# Binding a patch of polar loops and aromatic rings on a TIGR03067 domain

A site that mixes polar loops with aromatic rings poses two chemical problems at once. Its backbone amides, serines and asparagines need new hydrogen-bond partners when water is displaced, while its nonpolar surfaces need side chains of matching shape. Here a 94-residue minibinder faced such a site on a TIGR03067 domain-containing protein from Desulfobacterales.

Target sequence: MKRNVILAAVCVFCLMTTAYSGEAIGADNIKDMLLRPGGWLVEWRGNSSGVLDFIFEDRGENIVVKIHNAAWNQSCERNVTIIEDTVNLDGCNDTGITLRYDPDDKEFPFKGESPNVNYKLKAK

Starting binder: GKLKMRLTKKELRNFIQSLKEEFFFGPPISGDPKESKKAFLEIIKELEKIIKKISDDDDEPYEVELKLSKYQQKYKKFLEQFIKQGKIKLLEEQ

Every structure and every effect on binding came from a computational prediction, and none was measured.

In the starting model, the binder's first helix made most of the contacts. Binder E21 hydrogen-bonded to target S114 and the backbone of target N116 and V117, while binder E22 bonded to target S48 and the backbone of target N47 and S48. Binder F24 and F25 lay near target C76, and F82, on the binder's third helix, rested against target N47.

Each variant was built from the best design so far, called the parent, and compared with it. Below, residues and positions belong to the binder unless marked as the target's.

## The first helix and its neighbours

The first variant combined E to A at position 21, E to G at position 22, G to N at position 26 and F to Q at position 82. The predicted effect on binding was strongly negative. The model could not place the binder reliably, so there were no new contacts to read. Alanine and glycine cannot replace a carboxylate's hydrogen bonds, which is a plausible cause, though the other substitutions may have contributed. The starting design remained the parent.

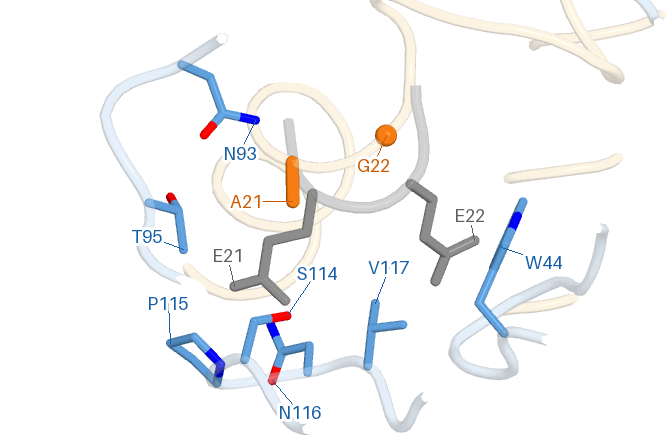
E to A at position 21 and E to G at position 22, laid onto the parent's pose, with old side chains gray, new ones orange and target residues, including W44, S114 and N116, blue. Dashes in these pictures mark polar contacts in a single prediction; the text goes by what most predictions agree on, which may be fewer bonds.

The variant with E to D at position 21, F to L at positions 23 and 24, and F to G at position 82 looked like a long step backward in the prediction. No dependable complex emerged. Aspartate keeps the charge but is one methylene shorter, so it may have fallen short of target S114. The loss of three aromatic rings was an equally possible explanation.

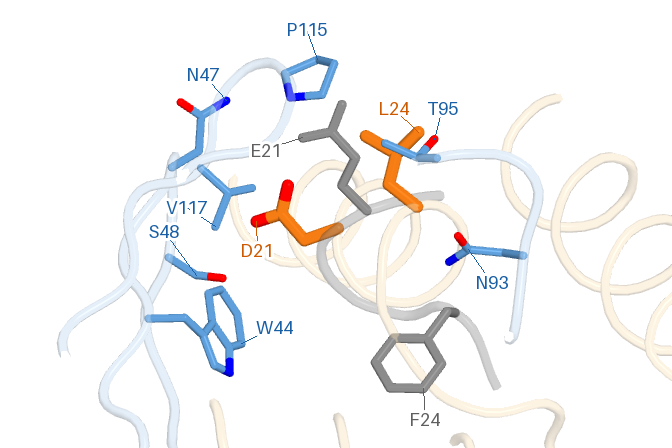
E to D at position 21 and F to L at position 24, with target N93, T95 and V117.

Per the model, F to Y at position 23 with F to H at position 24 probably impaired recognition severely. In the parent, F23 had only grazed target S48, whereas F24 had packed against target C76, C92 and N93. Both replacements kept a ring but added polar groups, which can be costly to bury. With the binder's position uncertain, that remained a guess.

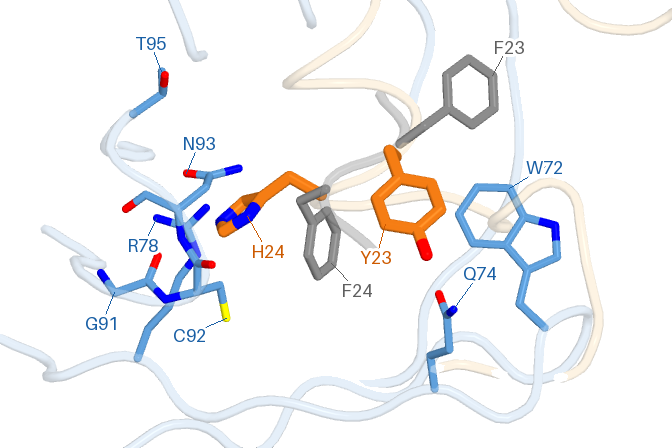
F to Y at position 23 and F to H at position 24, laid onto the parent's pose with target W72, C92 and N93.

As for Q to F at position 17, E to K at position 21, P to K at position 28 and F to Y at position 82, this variant was predicted to bind far more loosely, with no settled orientation. Lysine reversed the charge where E21 had accepted hydrogen bonds, and phenylalanine could not reproduce the side-chain bond from Q17 to target T95. Either change could have hurt.

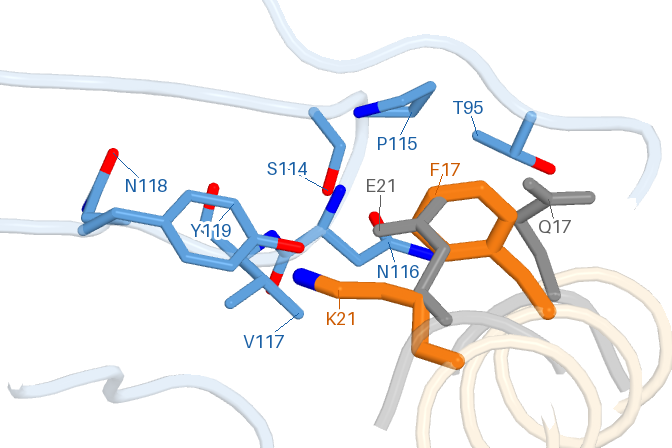
E to K at position 21 and Q to F at position 17, laid onto the parent's pose with target T95, S114 and N116.

With F to G at position 25 and F to V at position 82, the computed affinity came out far behind the parent's. F25 had covered target Q74, S75 and C76. Glycine offers no side chain for packing and tends to loosen a helix, which may explain the lack of a clear binding mode, although the ring beside target N47 was also gone.

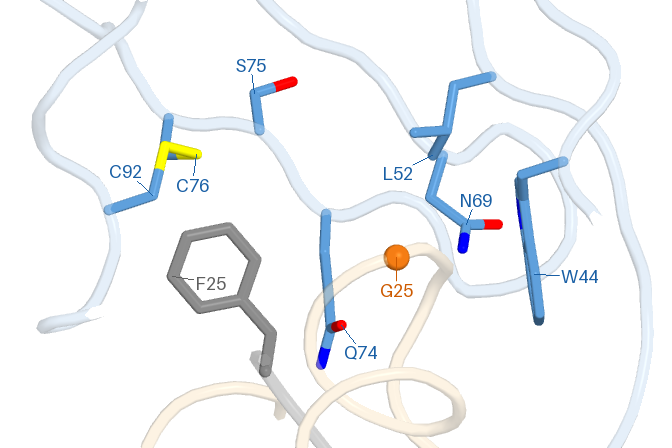
F to G at position 25, laid onto the parent's pose with target Q74, S75 and C76.

## The rim of the interface

The next variant carried Q to Y at position 17, F to L at position 24, P to F at position 28 and P to R at position 33. The modelled effect on binding was sharply negative, and the geometry was unresolved. P28 in the loop had touched target W72, and P33 in the second helix had touched target Q74. Because proline restricts the backbone, replacing both may have altered the loop's shape as well as its contacts.

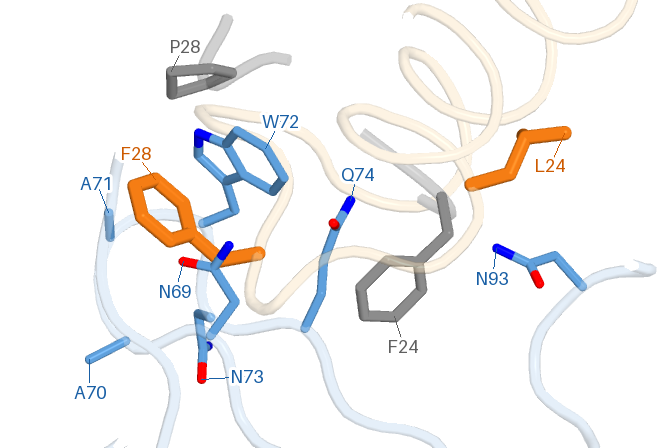
P to F at position 28 and F to L at position 24, laid onto the parent's pose with target W72, Q74 and N93.

The pairing of N to V at position 14 with Q to H at position 85 looked, in the model, like a major setback. N14 had made a backbone hydrogen bond with target N116, and Q85 had only brushed target N47 and S48. These light contacts did not explain why the variant lacked a reliable placement.

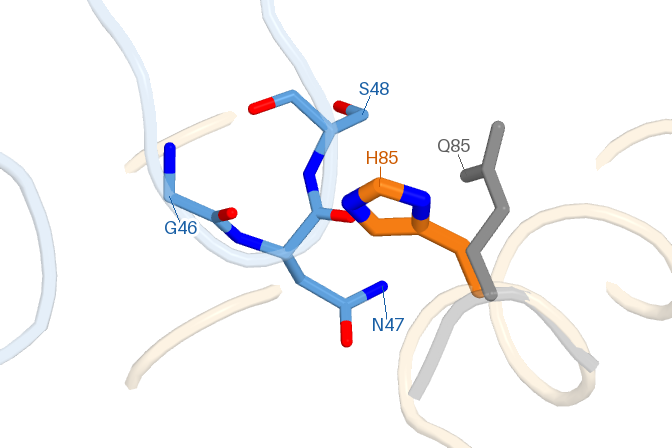
Q to H at position 85, laid onto the parent's pose with target G46, N47 and S48.

## The polar face of the first helix

According to the model, E to L at position 22 with F to D at position 23 probably weakened recognition greatly. Besides its hydrogen bonds, E22 had packed against target W44, G46, N47 and V117. Leucine could offer packing but no acceptor for the target's loop, and a carboxylate one position along would point elsewhere on the helix. No trustworthy structure was available to check that reading.

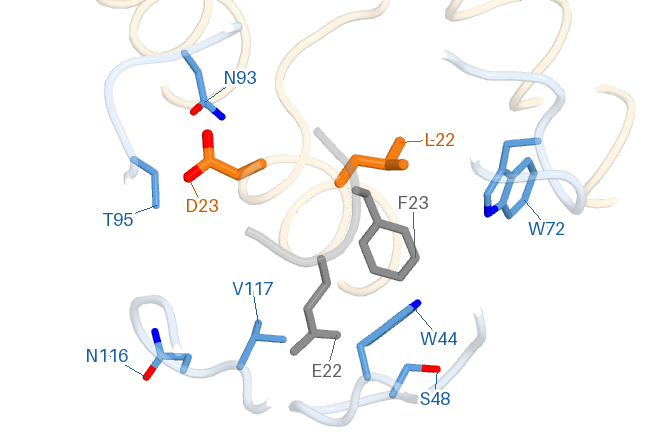
E to L at position 22 and F to D at position 23, with target W44, S48 and W72.

Given S to A at position 18 and K to H at position 20, the binder was expected to hold the target much more loosely, and its docking was uncertain. Alanine removed the hydroxyl that had bonded to target N116. Histidine, shorter than lysine and mostly neutral, was a poor substitute in the salt bridge with target D94. The two effects could not be separated.

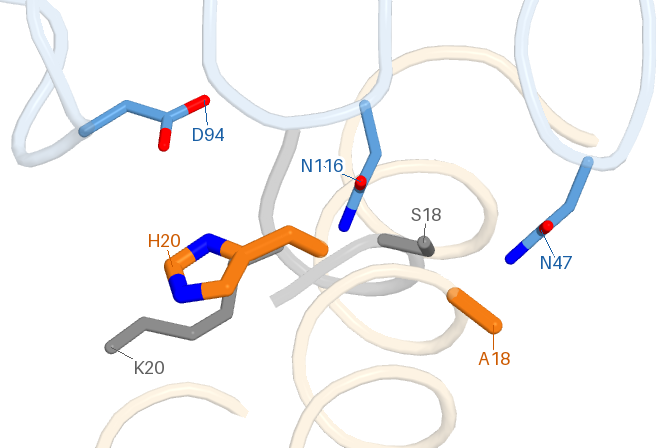
K to H at position 20 and S to A at position 18, with target N47, D94 and N116.

For K to E at position 20, E to N at position 22, F to S at position 23 and F to A at position 82, predicted affinity fell far below the parent's. No convincing complex formed in the model. The new glutamate may have repelled target D94, while asparagine lacked the reach and charge that E22 had brought to target N47 and S48.

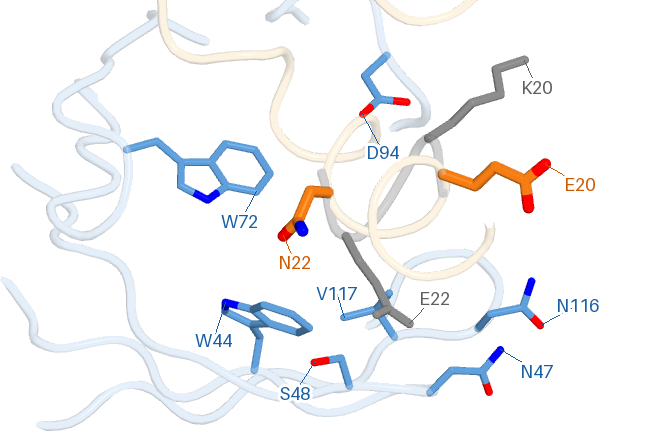
E to N at position 22 and K to E at position 20, with target N47, S48 and D94.

## The helix tip, the loop and the third helix

The computed effect of F to M at position 25 with F to V at position 82 was heavily negative, leaving the contacts undefined. Methionine is large and nonpolar, yet it rescued nothing where glycine had failed alongside the same V82. Either it also suited position 25 poorly, or losing F82 beside target N47 was costly in both variants.

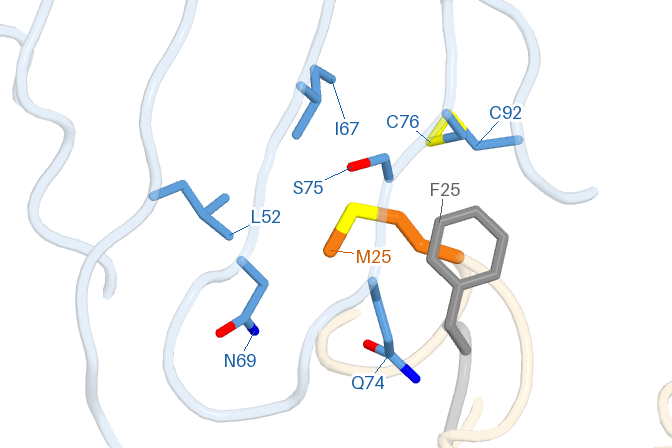
F to M at position 25, with target L52, Q74 and C76.

A variant with N to S at position 14, F to L at position 23, P to K at position 27 and F to V at position 82 looked like a large predicted loss. It could not be positioned with confidence. F23 and P27 had scarcely met the target, so V82 was again a suspect, particularly as valine's branched side chain is unfavorable in helices. It was never tested alone, however.

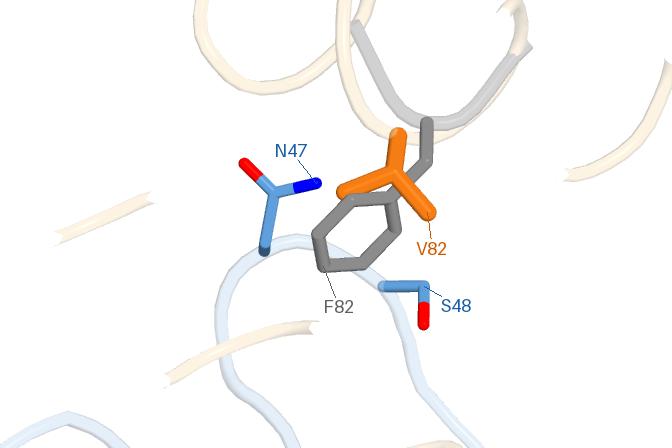
F to V at position 82, laid onto the parent's pose with target N47 and S48.

Per the model, F to V at position 25, P to F at position 27, F to V at position 82 and Q to N at position 85 probably impaired recognition, plainly but less drastically. The binder adopted a different pose. V25 packed against target W44, V117 and Y119, away from the target Q74 to C76 stretch that F25 had covered. F27 lay on target W72 and Q74, V82 met target W72 in place of N47, and N85 made no steady contact. V82 was therefore compatible with a defined complex, but the new packing apparently did not repay what was lost. The starting design was still the parent.

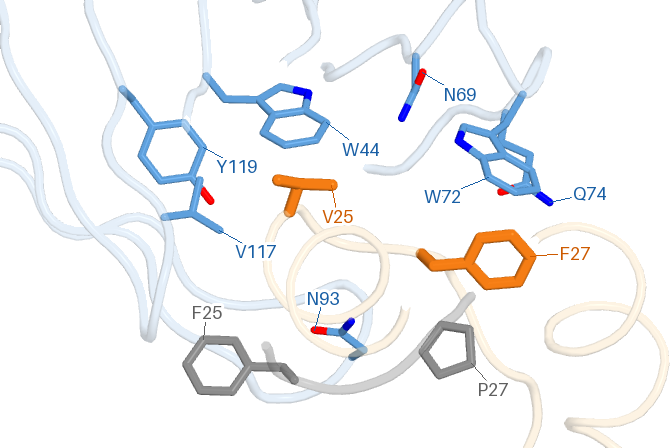
F to V at position 25 and P to F at position 27, with the parent laid onto the new pose beside target W44, W72 and Y119.

With Q to K at position 17, F to W at position 23, F to N at position 24 and P to M at position 28, the binder was predicted to bind much more weakly. The substitutions altered residues that had met target T95, C92 and W72, and added bulk at position 23. Without a credible arrangement, no single cause stood out.

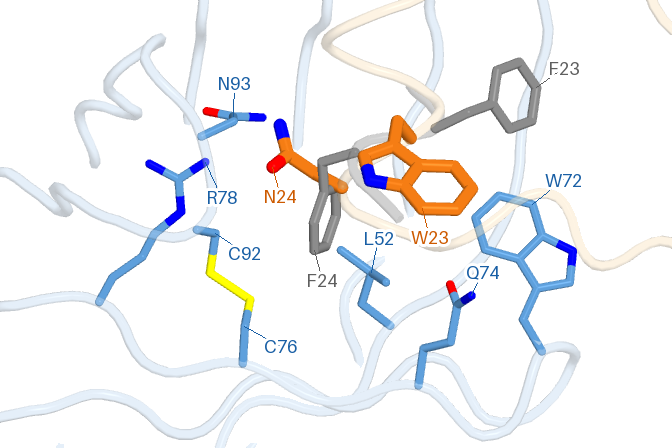
F to N at position 24 and F to W at position 23, laid onto the parent's pose with target W72, C76 and C92.

The modelled affinity for Q to D at position 17, E to M at position 21, E to T at position 22 and P to W at position 27 trailed the parent's by a wide margin. The binding mode was again unclear. Methionine has roughly glutamate's length without its charge, and threonine is polar but short, so probably neither could maintain the bonds to the target's loops.

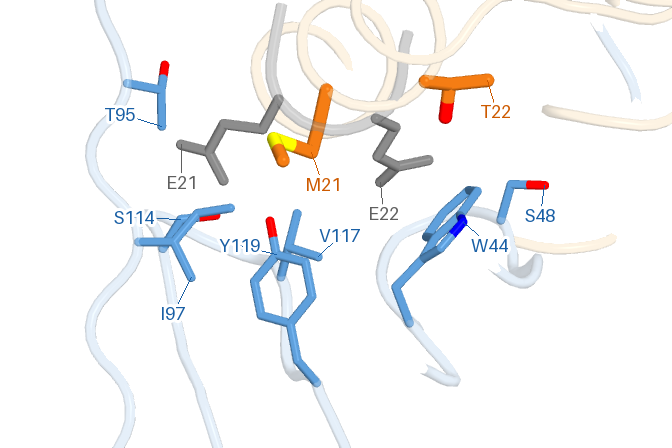
E to M at position 21 and E to T at position 22, with target S48, S114 and V117.

Together, F to L at position 23 and F to G at position 25 had a strongly negative predicted effect, with no firm placement. F82 was intact this time, so changes at the end of the first helix were enough to do harm. That fitted a need for a side chain at position 25, although L23 had also appeared only in poor variants. Nothing had yet been carried forward.

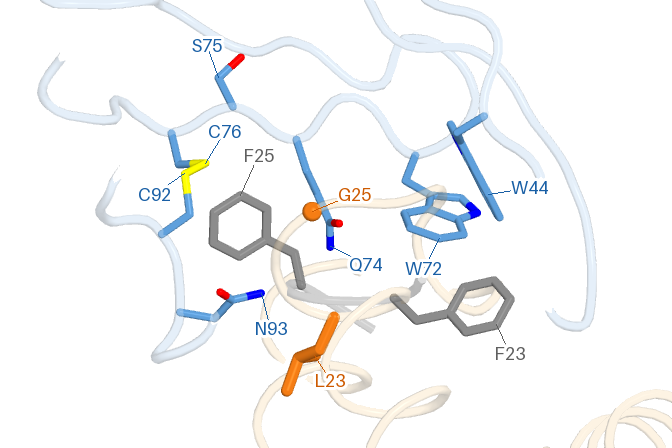
F to G at position 25 and F to L at position 23, laid onto the parent's pose with target W72, Q74 and C76.

The variant with F to L at position 25 and P to A at position 27 looked like an improvement in the prediction, and it became the parent. Where F25 had lain on target Q74, S75 and C76, L25 packed against target W44, V117 and Y119 and made a backbone hydrogen bond with target N69. P27 had only skimmed target W72, whereas A27 packed against target W44.

Elsewhere, S18 gained packing and E21 a hydrogen bond with target N116, and I29 reached target A71. The hydrogen bonds from N14, Q17 and K20 to target N116, T95 and N93, respectively, disappeared. Leucine plausibly suited the nonpolar patch, and removing proline may have let the loop adjust. V25 had reached the same patch in a losing variant, so that contact alone did not guarantee a gain.

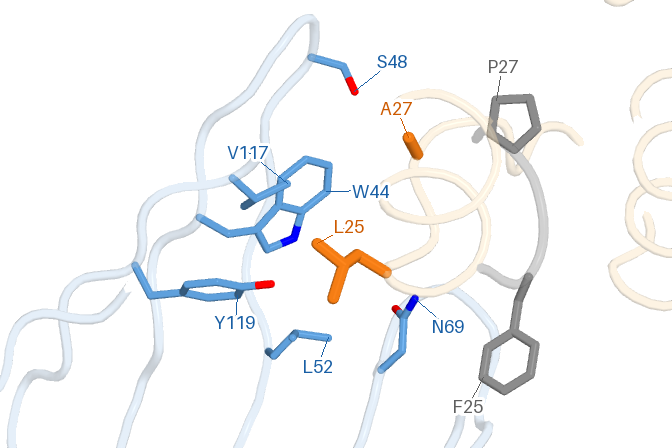
F to L at position 25 and P to A at position 27, with the earlier binder laid onto the new pose beside target W44, V117 and Y119.

On this parent, the model indicated that E to L at position 21, E to M at position 22, A to V at position 27 and P to F at position 28 probably damaged recognition badly. No reliable interface remained. The glutamates had still been bonding to target S114, N116, N47 and S48, and nonpolar replacements would presumably leave those groups without partners. Larger loop residues may also have crowded target W44 and W72. The parent was kept.

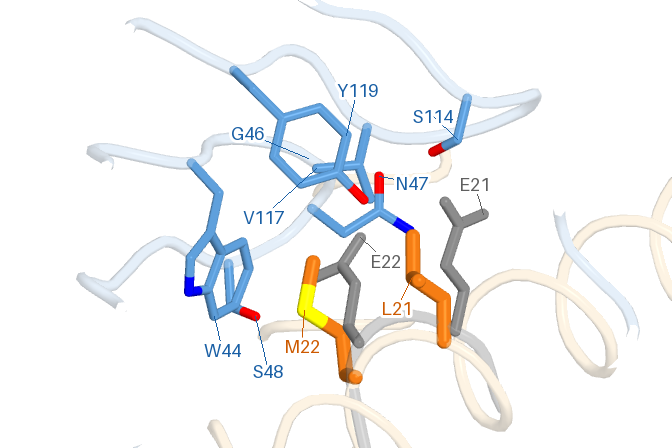
E to L at position 21 and E to M at position 22, laid onto the parent's pose with target N47, S48 and S114.

With T to S at position 8, F to E at position 24, I to K at position 29 and L to A at position 47, the binder was predicted to bind more tightly, and all four substitutions were kept. F24 had packed against target C76, C92 and N93, but E24 only grazed target N69 and N93. Likewise, K29 gave up the packing of I29 against target A71 and W72 for glancing contact with target S49, G50 and A71. Binder positions 8 and 47 had no steady target contact before or after.

The new contacts lay elsewhere: N14, K89 and the backbone of F82 gained hydrogen bonds to target N47, while S18 lost its hold on target N116. The binder may have settled toward the target's N47 loop, though the contacts did not reveal which substitution was responsible. The ring at position 24 was dispensable in this background, even though every earlier variant that replaced it had fared badly.

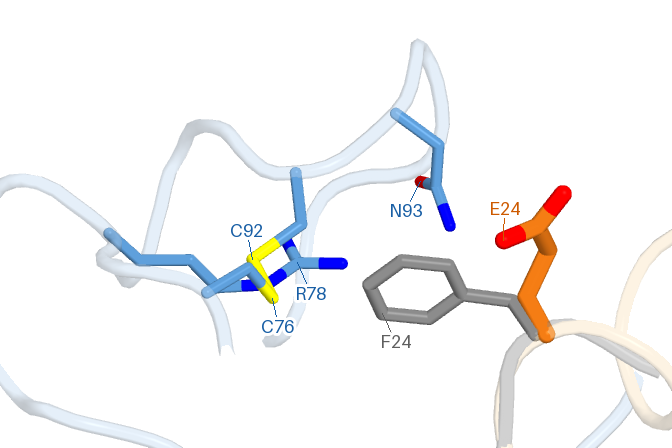
F to E at position 24, with target C76, R78, C92 and N93.

## The interface as a whole

That last variant was the best overall, with a confidently modelled interface and predicted binding far better than at the start. It carried L25 and A27 from the earlier gain, together with S8, E24, K29 and A47.

Final binder: GKLKMRLSKKELRNFIQSLKEEFELGAPKSGDPKESKKAFLEIIKEAEKIIKKISDDDDEPYEVELKLSKYQQKYKKFLEQFIKQGKIKLLEEQ

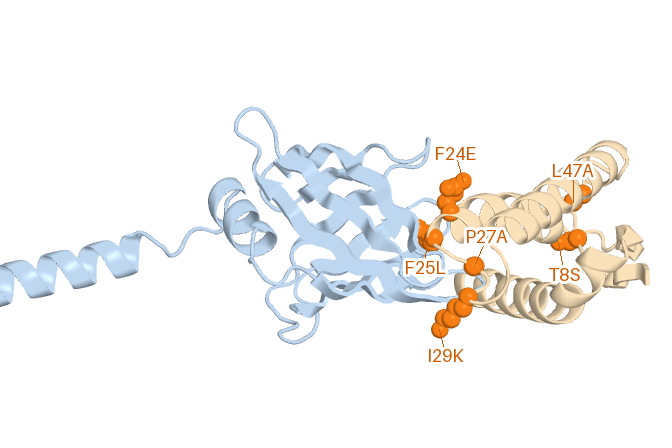
The whole final complex, with the target pale blue, the binder pale orange and side chains that differ from the start as orange spheres.

The predictions favored glutamates at positions 21 and 22, long enough to reach target S114 and N116 on one side and target N47 and S48 on the other. Beside them, they favored leucine at position 25 against target W44, V117 and Y119, paired with a small alanine at position 27. In the best model, F23, P33 and S36 packed around target W72, which also bonded to the backbone of G26. On the third helix, F78, F82 and Q85 covered the target's N47 and S48 loop, while polar N14 and K89 supplied hydrogen bonds to target N47.

The predictions disfavored variants that shortened, neutralized or reversed the glutamates, put glycine at position 25, or replaced K20, F23 or F82, although each of those changes was tested only in combination. They left room for charged residues at positions 24 and 29. Overall, they favored a binder with carboxylates for the target's polar loops, an aliphatic side chain for its nonpolar patch, and aromatic support on either side.